The target is a bacterial HEPN domain-containing protein, and the sequence shown may be one domain of it: MQIYCKGMARIRDRTTGLIYEIESHELDWDTVGGDERQMGPELHYEASIEHPELGMLTWSLWEYPQGVENCHQTNISNHELIEDFDYGLEHVPEPDLWADYTLPKNPFAIFMDSYHHTGDLLADFGGNDGDHLLNRMIFSQQITALESYLGDTLRKAVLADKAAMTRLMTKDQELSKERFSLADIAKTPDIVENKIRDYLRSILYHNLPQVNFLYSAALQVGILVLAQDKAGLLKAILLRHDCVHRNGFDKDGEKLTIFTKDYVQGIADLIKNFVEAVEKQLRTRVGEA
The binder is an 85-residue minibinder, and this is its starting sequence, the first baseline: RRRRRRRRRRERRRRRRQEEDLERDLRELKQFYAKVFQQMIEIRRNGMNNPKSRRRYRVLRILLRIVKREMQRIKELLRELRREQ

Backbone model:
């Protein structure tokens, strides 16, 4: 997407001393970074141009919770950035943009933050039509937030608990087949923990039956029984597939019109209640230990 | 009947419709992204001296991330659709 900037950049060729000018409209900025696991993530923008004399020139801009920082990478051994674009930043020191914001510190807090912010987005920007593009996008984000919660929570709980790791390795068909030589173990003392971490990262956390098995095997907590409306949740996951892979059309080529504000909010609440029930069950498990 | 010819014609129409829909959505998202980004710049320029302005900025940042991801997904679908031609 476009970054707002104006003016021109001036770049010196270190070998010849010649100065080249690049106007802001010559750059096509792409958004290249972001982490789906945490709401309030930094955005990373890049723009590159292949210059006939200077070669590849790259600009980077980072936005993150505390403000905007321009970080550019034009210092290849052959050139020097001597003047940059105007990015519309103020010279006066700005207030701390996040002074009253505390970053969420655990997967449940991250999920709840996402739930509230996407609710605000739906209210402020959502449309009344069931095929409204933003409604469908917010719906997809709600499923992603669930996946992130389930994945992060499982990994954190399993890796902090040797008994849970042992139960998982014993009961999981893929992990129970893994073998290591004595040389492997000597070379990498944490090889078992690393393997479990990598395996748990490879799991598709919208595959709720598989995730339910992993929670049951490792943490002795069945999660699917905690869903108030299991069929509605599983249907929502199937609809998300169409949002991502068919741009909101079903397999028969018909545009999905189910994404009204009421439906999307209802699914958000269904997911929230499910996450709260899972979290409560996990806290009961730890309190008893 | 000539099922093979009807099938090819329906398939070509479907792909053309899909490509046009994706291109329209991408264009709308680019415009929406720019609009939201301008609102964020305006909030910064007004000084962000109250919690409501700072919360609004944070919410708009999340919206930009969601829009960015959707644009990337649409670009990928367009690449896949065009490769099959």
């Amino acid at each position: 997407m476009q970054i707002y900037c104006k003016g021109m950049a001036r770049i010196r060729d270190r070998t010849t001393g010649l100065i080249y000018e690049i106007e802001s409209h010559e750059l096509d900025w792409d958004t290249v970074g972001g982490d789906e696991r945490q709401m309030g993530p930094e955005l990373h923008y890049e723009a590159s141009i292949e210059h006939p004399e200077l070669g590849m020139l790259t600009w980077s801009l980072w936005e993150y919770p505390q403000g905007v920082e321009n970080c550019h990478q034009t210092n290849i051994s052959n050139h020097e950035l001597i003047e940059d674009f105007d990015y519309g930043l103020e010279h006066v020191p700005e207030p701390d943009l996040w002074a009253d914001y505390t970053l969420p510190k655990n997967p449940f807090a991250i999920f709840m933050d996402s739930y509230h912010h996407t609710g605000d987005l739906l209210a402020d920007f959502g449309g009344n039509d069931g095929d409204h593009l933003l409604n469908r996008m917010i719906f997809s984000q709600q499923i992603t937030a669930l996946e992130s919660y389930l994945g992060d929570t499982l990994r954190k709980a399993v890796l902090a608990d040797k008994a849970a790791m042992t139960r998982l390795m014993t009961k999981d068909q893929e992990l129970s087949k893994e073998r290591f030589s004595l040389a492997d173990i000597a070379k990498t003392p944490d090889i078992v923990e690393n393997k479990i971490r990598d395996y748990l990262r490879s799991i598709l956390y919208h595959n709720l039956p598989q995730v339910n098995f992993l929670y049951s095997a490792a943490l002795q907590v069945g999660i699917l029984v905690l869903a108030q409306d299991k069929a509605g949740l599983l249907k929502a996951i199937l609809l998300r597939h169409d949002c991502v892979h068919r741009n909101g059309f079903d397999k028969d080529g018909e545009k999905l019109t189910i994404f009204t504000k009421d439906y999307v909010q209802g699914i958000a609440d269904l997911i929230k209640n499910f996450v709260e029930a899972v979290e409560k069950q996990l806290r009961t498990r730890v309190g008893e230990a | 009947r000539r099922r093979r010819r009807r099938r090819r014609r329906r398939e070509r129409r479907r792909r053309r419709r899909q490509e046009e829909d994706l291109e329209r959505d991408l264009r709308e998202l680019k415009q929406f992204y720019a609009k939201v980004f301008q609102q964020m710049i305006e909030i910064r320029r007004n000084g962000m001296n109250n919690p409501k302005s700072r919360r609004r900025y944070r919410v708009l940042r999340i919206l930009l991330r969601i829009v960015k991801r959707e644009m990337q997904r649409i670009k990928e679908l367009l690449r896949e659709l065009r490769r099959e031609q």
Every structure and every binding outcome below is a computed estimate, and only experiments could confirm it.

What happens with R to K at position 45 on the binder's first helix, where R45 has no steady contact with the target?

Prediction: the variant roughly matches the baseline in silico, so the baseline stays unchanged. K45 also makes no steady target contact. The edit keeps the positive charge at a position that does little at the interface, which probably explains the small effect.

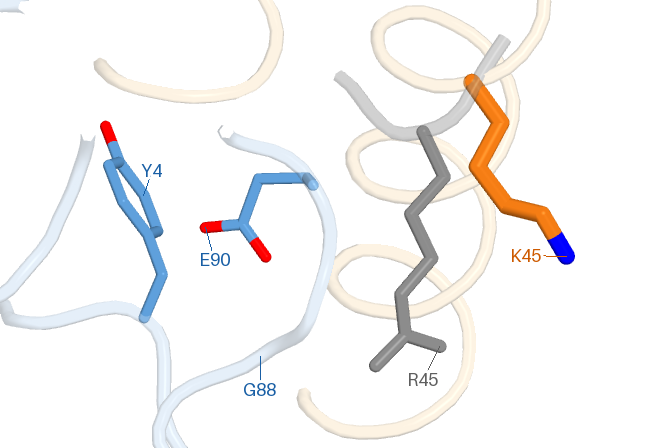
R45K in close-up, with the old side chain in gray, the new one in orange and target residues Y4, G88 and E90 in blue. Each close-up shows one of several predicted models, with close polar atoms joined by dashes; the text goes by what most predictions agree on, which may be fewer bonds.

Three edits come together next: Q to M at position 31, Y to F at position 33 and L to V at position 77. In the baseline, Q31 and Y33 have no steady target contact, while L77, on the second helix, lightly touches the target's V244, H245 and N247. Does the trio help?

Prediction: the variant underperforms in silico, and none of its edits is kept. F33 now packs against the target's M1, but M31 reaches nothing steadily and V77 loses the light contacts of L77. The shorter side chain at 77 may contribute, though the trio can't be separated.

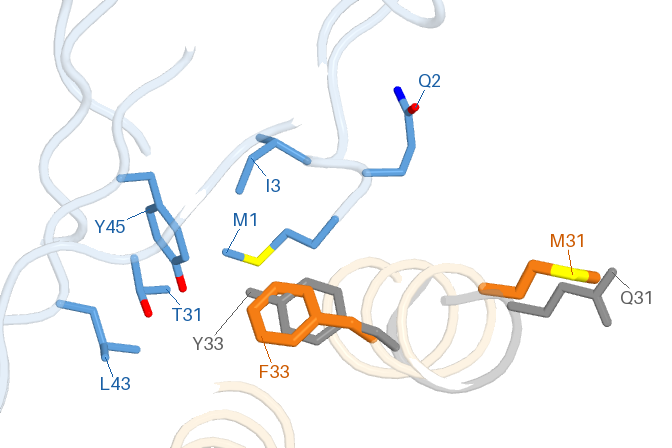
Close-up of Q31M and Y33F near target residues M1, Q2, I3, T31, L43 and Y45.

E70, on the second helix, rests against the target's M137. What does E to L at position 70 do?

Prediction: the effect is negative, and E70 stays. L70 touches both L133 and M137 of the target, so the local contact actually grows. However, the binder shifts, and L29 loses M137, I62 loses H117 and R69 loses its H-bond to Q141. A likely reading is that the local hydrophobic gain doesn't repay those losses.

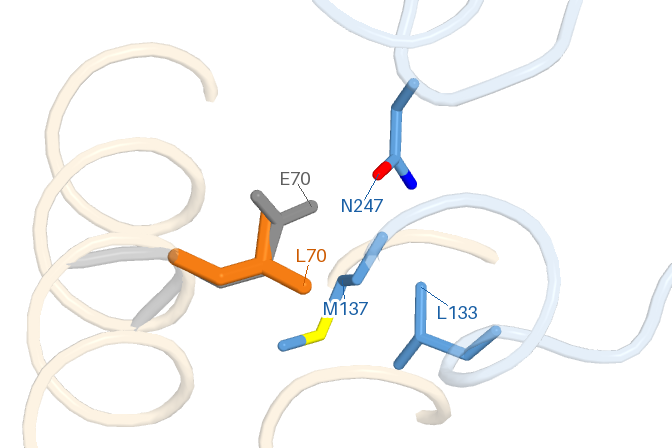
Close-up of E70L, with the old binder laid onto the new pose and target residues L133, M137 and N247 drawn.

R55, also on the second helix, forms a salt bridge with the target's D120. How does Y to replace R at position 55 fare?

Prediction: this variant outperforms the baseline in silico and becomes the new baseline, so Y55 is carried forward. Y55 packs on the target's H117 and H-bonds to D120. Probably the aromatic ring adds packing while the hydroxyl keeps a polar link to the acid, which makes up for the lost charge.

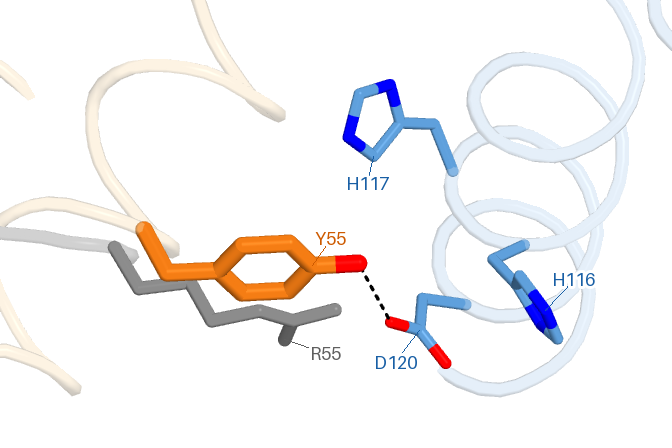
Close-up of R55Y beside target residues H116, H117 and D120.

Now take R to M at position 44, R to L at position 54 and Y to L at position 57 together. R44 only grazes the target's G67, V92 and P93. R54 packs on L97 and D100 and forms a salt bridge with D100, and Y57 packs on L97. What is the result?

Prediction: by the score, the variant and the baseline are about level, and the baseline stays. M44 has no steady contact, L54 only brushes L97 and D100, and L57 still packs on L97. D21 also loses its links to N247 and K255. The contacts don't explain why so many losses cost so little.

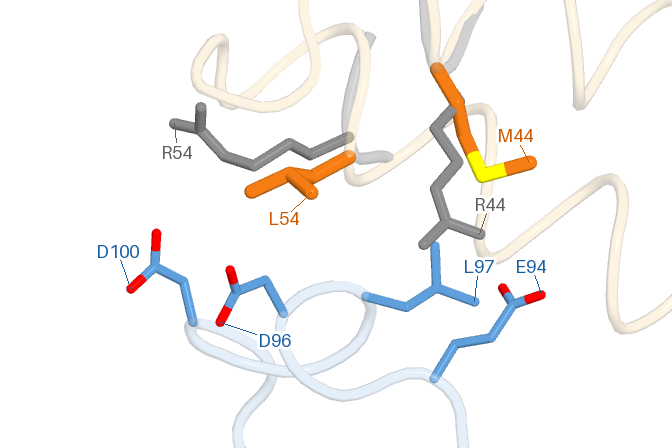
Close-up of R44M and R54L, with the old binder laid onto the new pose and target residues E94, D96, L97 and D100 drawn.

Another trio: R to E at position 44, Y to F at position 55 and R to K at position 58. R44 grazes G67, V92 and P93 of the target. Y55 packs on H117 and H-bonds to D120. R58 packs on W98 and Y101 and H-bonds to the backbone of L97. Better or worse?

Prediction: the variant is far inferior by the score, and all three edits are dropped. F55 keeps H117 but loses the H-bond to D120, while E44 and K58 hold nothing steadily. The binder also shifts, and R54 loses D100. Lost polar links are a plausible cause, but no single edit can be blamed.

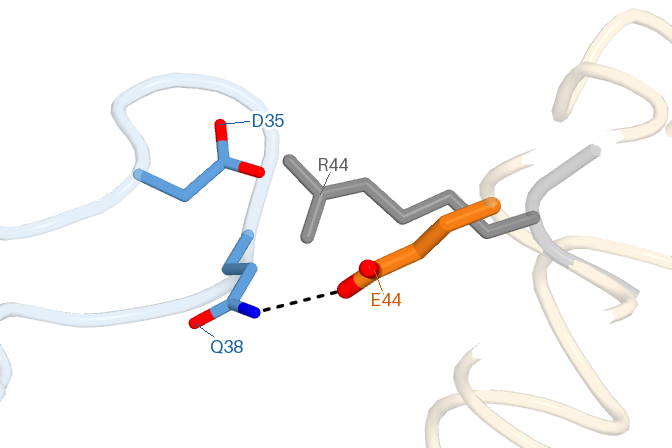
Close-up of R44E, with the old binder laid onto the new pose and target residues D35 and Q38 drawn.

Position 31 returns alone, this time as Q to V. Q31 has no steady target contact. Does the edit matter?

Prediction: there is next to no predicted effect, and Q31 remains in the baseline. V31 doesn't touch the target steadily either, which fits a position that sits away from the contact surface.

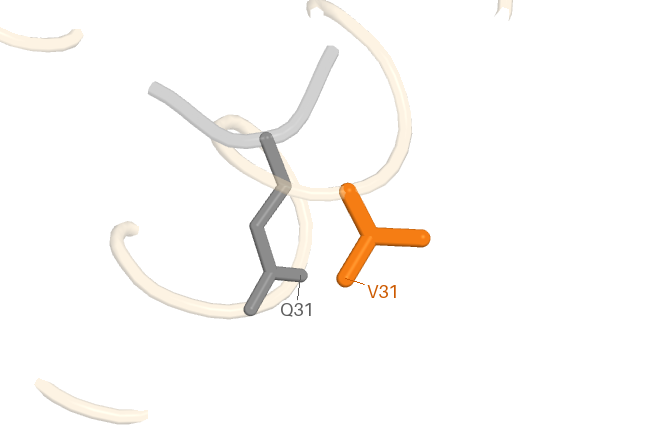
Close-up of Q31V, with no target residue near enough to be drawn.

What follows from D to Q at position 25 with R to Q at position 65? D25, on the first helix, packs on the target's L133, forms a salt bridge with R136 and H-bonds to N247. R65, on the second helix, has no steady contact here.

Prediction: the pair underperforms in silico, so D25 and R65 stay. Q25 keeps the H-bond to N247 but not the salt bridge or the packing, and Q65 merely grazes the target's E36. Glutamine is uncharged and cannot pair with R136 as aspartate does, a likely part of the loss.

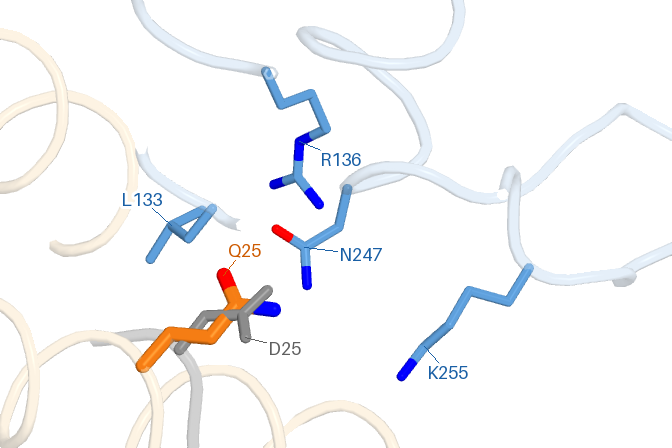
Close-up of D25Q near target residues L133, R136, N247 and K255.

Three second-helix arginines change at once: R to K at position 54, R to S at position 56 and R to G at position 69. R54 packs on the target's L97 and D100 and forms a salt bridge with D100, R56 forms one with D124, and R69 H-bonds to Q141. Can the binder spare them?

Prediction: the effect is negative, and the three arginines are retained. None of the new residues holds a steady target contact, and the binder shifts. The loss of several polar links at once is the likely reason, though their shares are unknown.

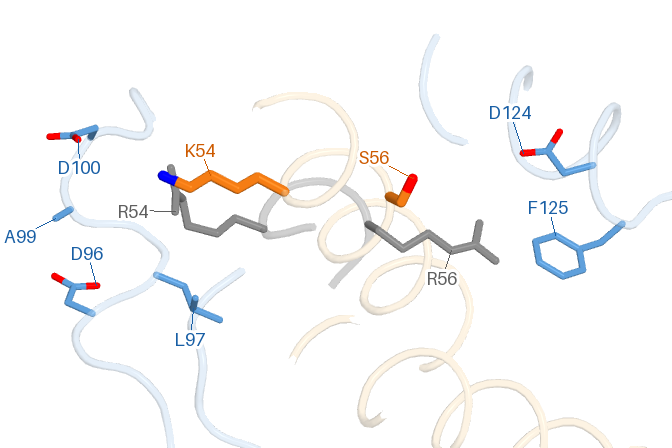
Close-up of R54K and R56S, with target residues D96, L97, A99, D100, D124 and F125.

L22, on the first helix, packs on the target's N247. What does L to E at position 22 do?

Prediction: this single edit makes the variant far inferior to the baseline, and L22 stays. E22 still packs on N247, but nearby D21 loses its contacts with N247, F249 and K255. The new negative charge may disturb that neighboring network.

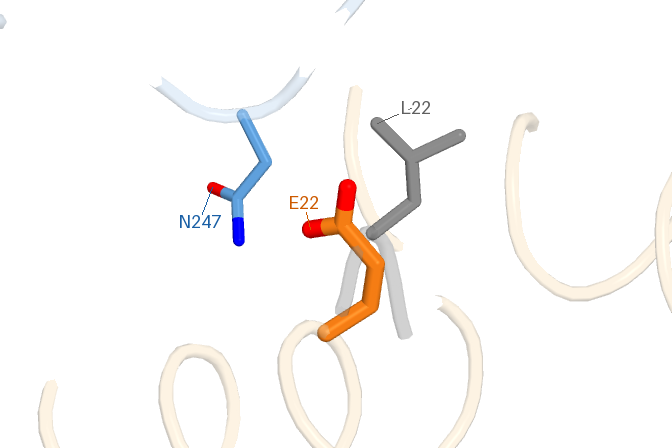
Close-up of L22E with target residue N247.

R56 forms a salt bridge with the target's D124. Is H at position 56 a fair substitute?

Prediction: it underperforms in silico, and R56 is kept. H56 finds no steady target contact. Histidine is shorter than arginine and mostly uncharged at neutral pH, so it probably replaces the salt bridge poorly.

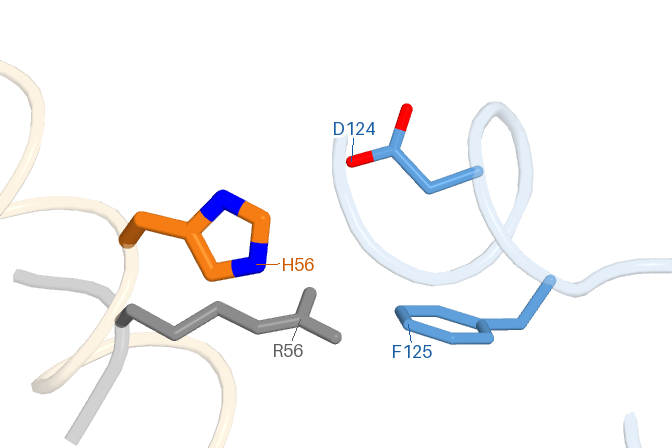
Close-up of R56H beside target residues D124 and F125.

Next, F to M at position 37 is paired with V to L at position 59. F37 packs on the target's M1, and V59 packs on H117 and L121. What does the pair do?

Prediction: the effect is positive, and M37 and L59 both enter the new baseline. M37 loses M1, whereas L59 touches H117, D120 and L121. The larger hydrophobic side chain at 59 plausibly fills more space, but the pair is untested apart, so the credit stays shared.

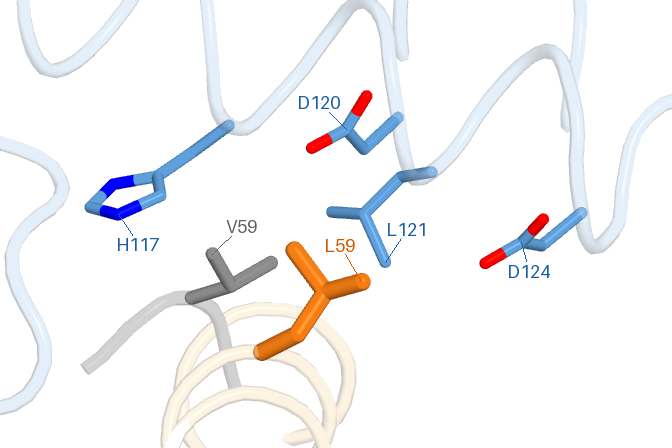
Close-up of V59L near target residues H117, D120, L121 and D124.

Two hydrophobic side chains shrink: L to V at position 29 and I to G at position 62. L29 packs on the target's L133 and M137, and I62 on M39, G40, P41 and H117. What is the cost?

Prediction: the variant is inferior by the score, and L29 and I62 stay. V29 keeps only L133, and G62 has no steady contact. The binder shifts as well. Lost hydrophobic packing is the likely cause, with the two edits inseparable.

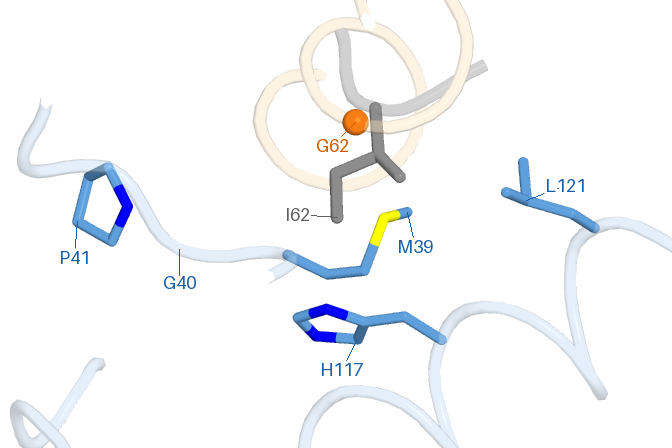
Close-up of I62G near target residues M39, G40, P41, H117 and L121.

How do R to L at position 65, E to V at position 70 and R to F at position 73 fare together? In this baseline, R65 packs on the target's M39 and L43 and H-bonds to the backbone of G40 and E42. E70 packs on M137 and forms a salt bridge with R136, and R73 packs on V244.

Prediction: the trio falls far short of the baseline in silico, and none of it is kept. L65 only grazes G40, V70 keeps M137 without the salt bridge, and F73 still packs on V244. Trading charged side chains for hydrophobic ones probably costs polar links, but the blame cannot be divided.

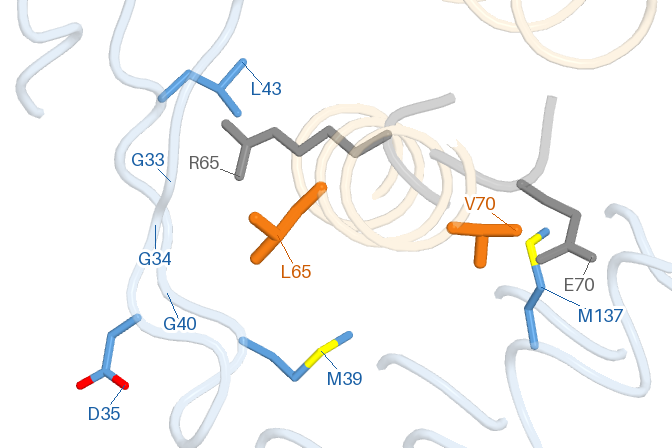
Close-up of R65L and E70V, with target residues G33, G34, D35, M39, G40, L43 and M137.

Finally, consider R to I at position 14, Q to I at position 18 and D to S at position 21, all on the first helix. R14 and Q18 have no steady target contact. D21 H-bonds to the target's N247, packs on F249 and forms a salt bridge with K255. Does the trio pay?

Prediction: it outperforms the baseline in silico, and all three edits are carried forward. I14 packs on D252 and G253, and I18 on R246 and F249. S21 gives up the salt bridge but H-bonds to N247 and K255 and still packs on F249. The new hydrophobic contacts are a likely benefit, though no variant isolates them.

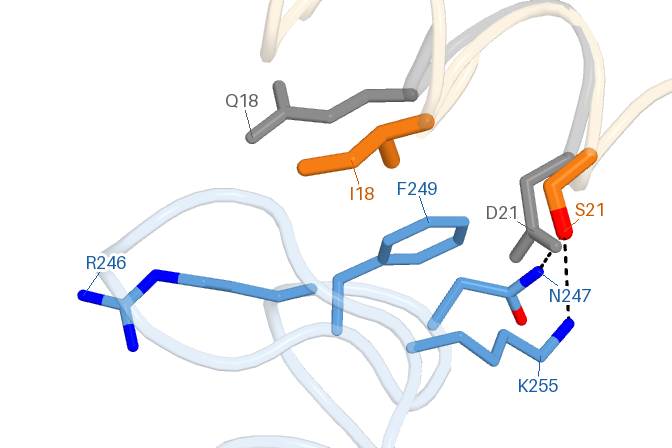
Close-up of Q18I and D21S, with the old binder laid onto the new pose and target residues R246, N247, F249 and K255 drawn.

This last variant is the best design overall, predicted to be far superior to the start, and it carries R14I, Q18I, D21S, F37M, R55Y and V59L: RRRRRRRRRRERRIRRRIEESLERDLRELKQFYAKVMQQMIEIRRNGMNNPKSRYRYRLLRILLRIVKREMQRIKELLRELRREQ

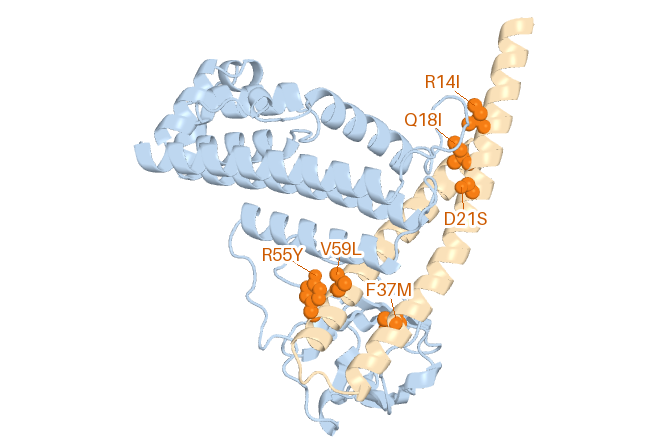
The whole final complex, with the target in pale blue, the binder in pale orange and the side chains that differ from the start as orange spheres.

What does this target want from a binder? The predictions favor a hydrophobic stripe flanked by well-placed charges. On the second helix, position 55 suits tyrosine, which meets H117 and D120, and position 56 suits arginine, facing D124. Leucine at 59 looks good, although it arrives with M37. Position 70 favors glutamate, since leucine alone does worse and valine fails in company.

On the first helix, position 22 wants a hydrophobic residue and not an acid. Aspartate at 25 appears useful opposite R136, and bulky hydrophobic residues at 29 and 62, one on each helix, seem worth keeping, but those hints come from combined edits. So does the support for isoleucine at 14 and 18 with serine at 21, near F249 and its neighbors.

The evidence on R54 is mixed, because its loss is tolerated in one combination and accompanies a decline in another. Positions 31 and 45 matter little when edited alone. The main things to avoid are a negative charge at 22, the loss of arginine at 56, and the removal of several polar links at once.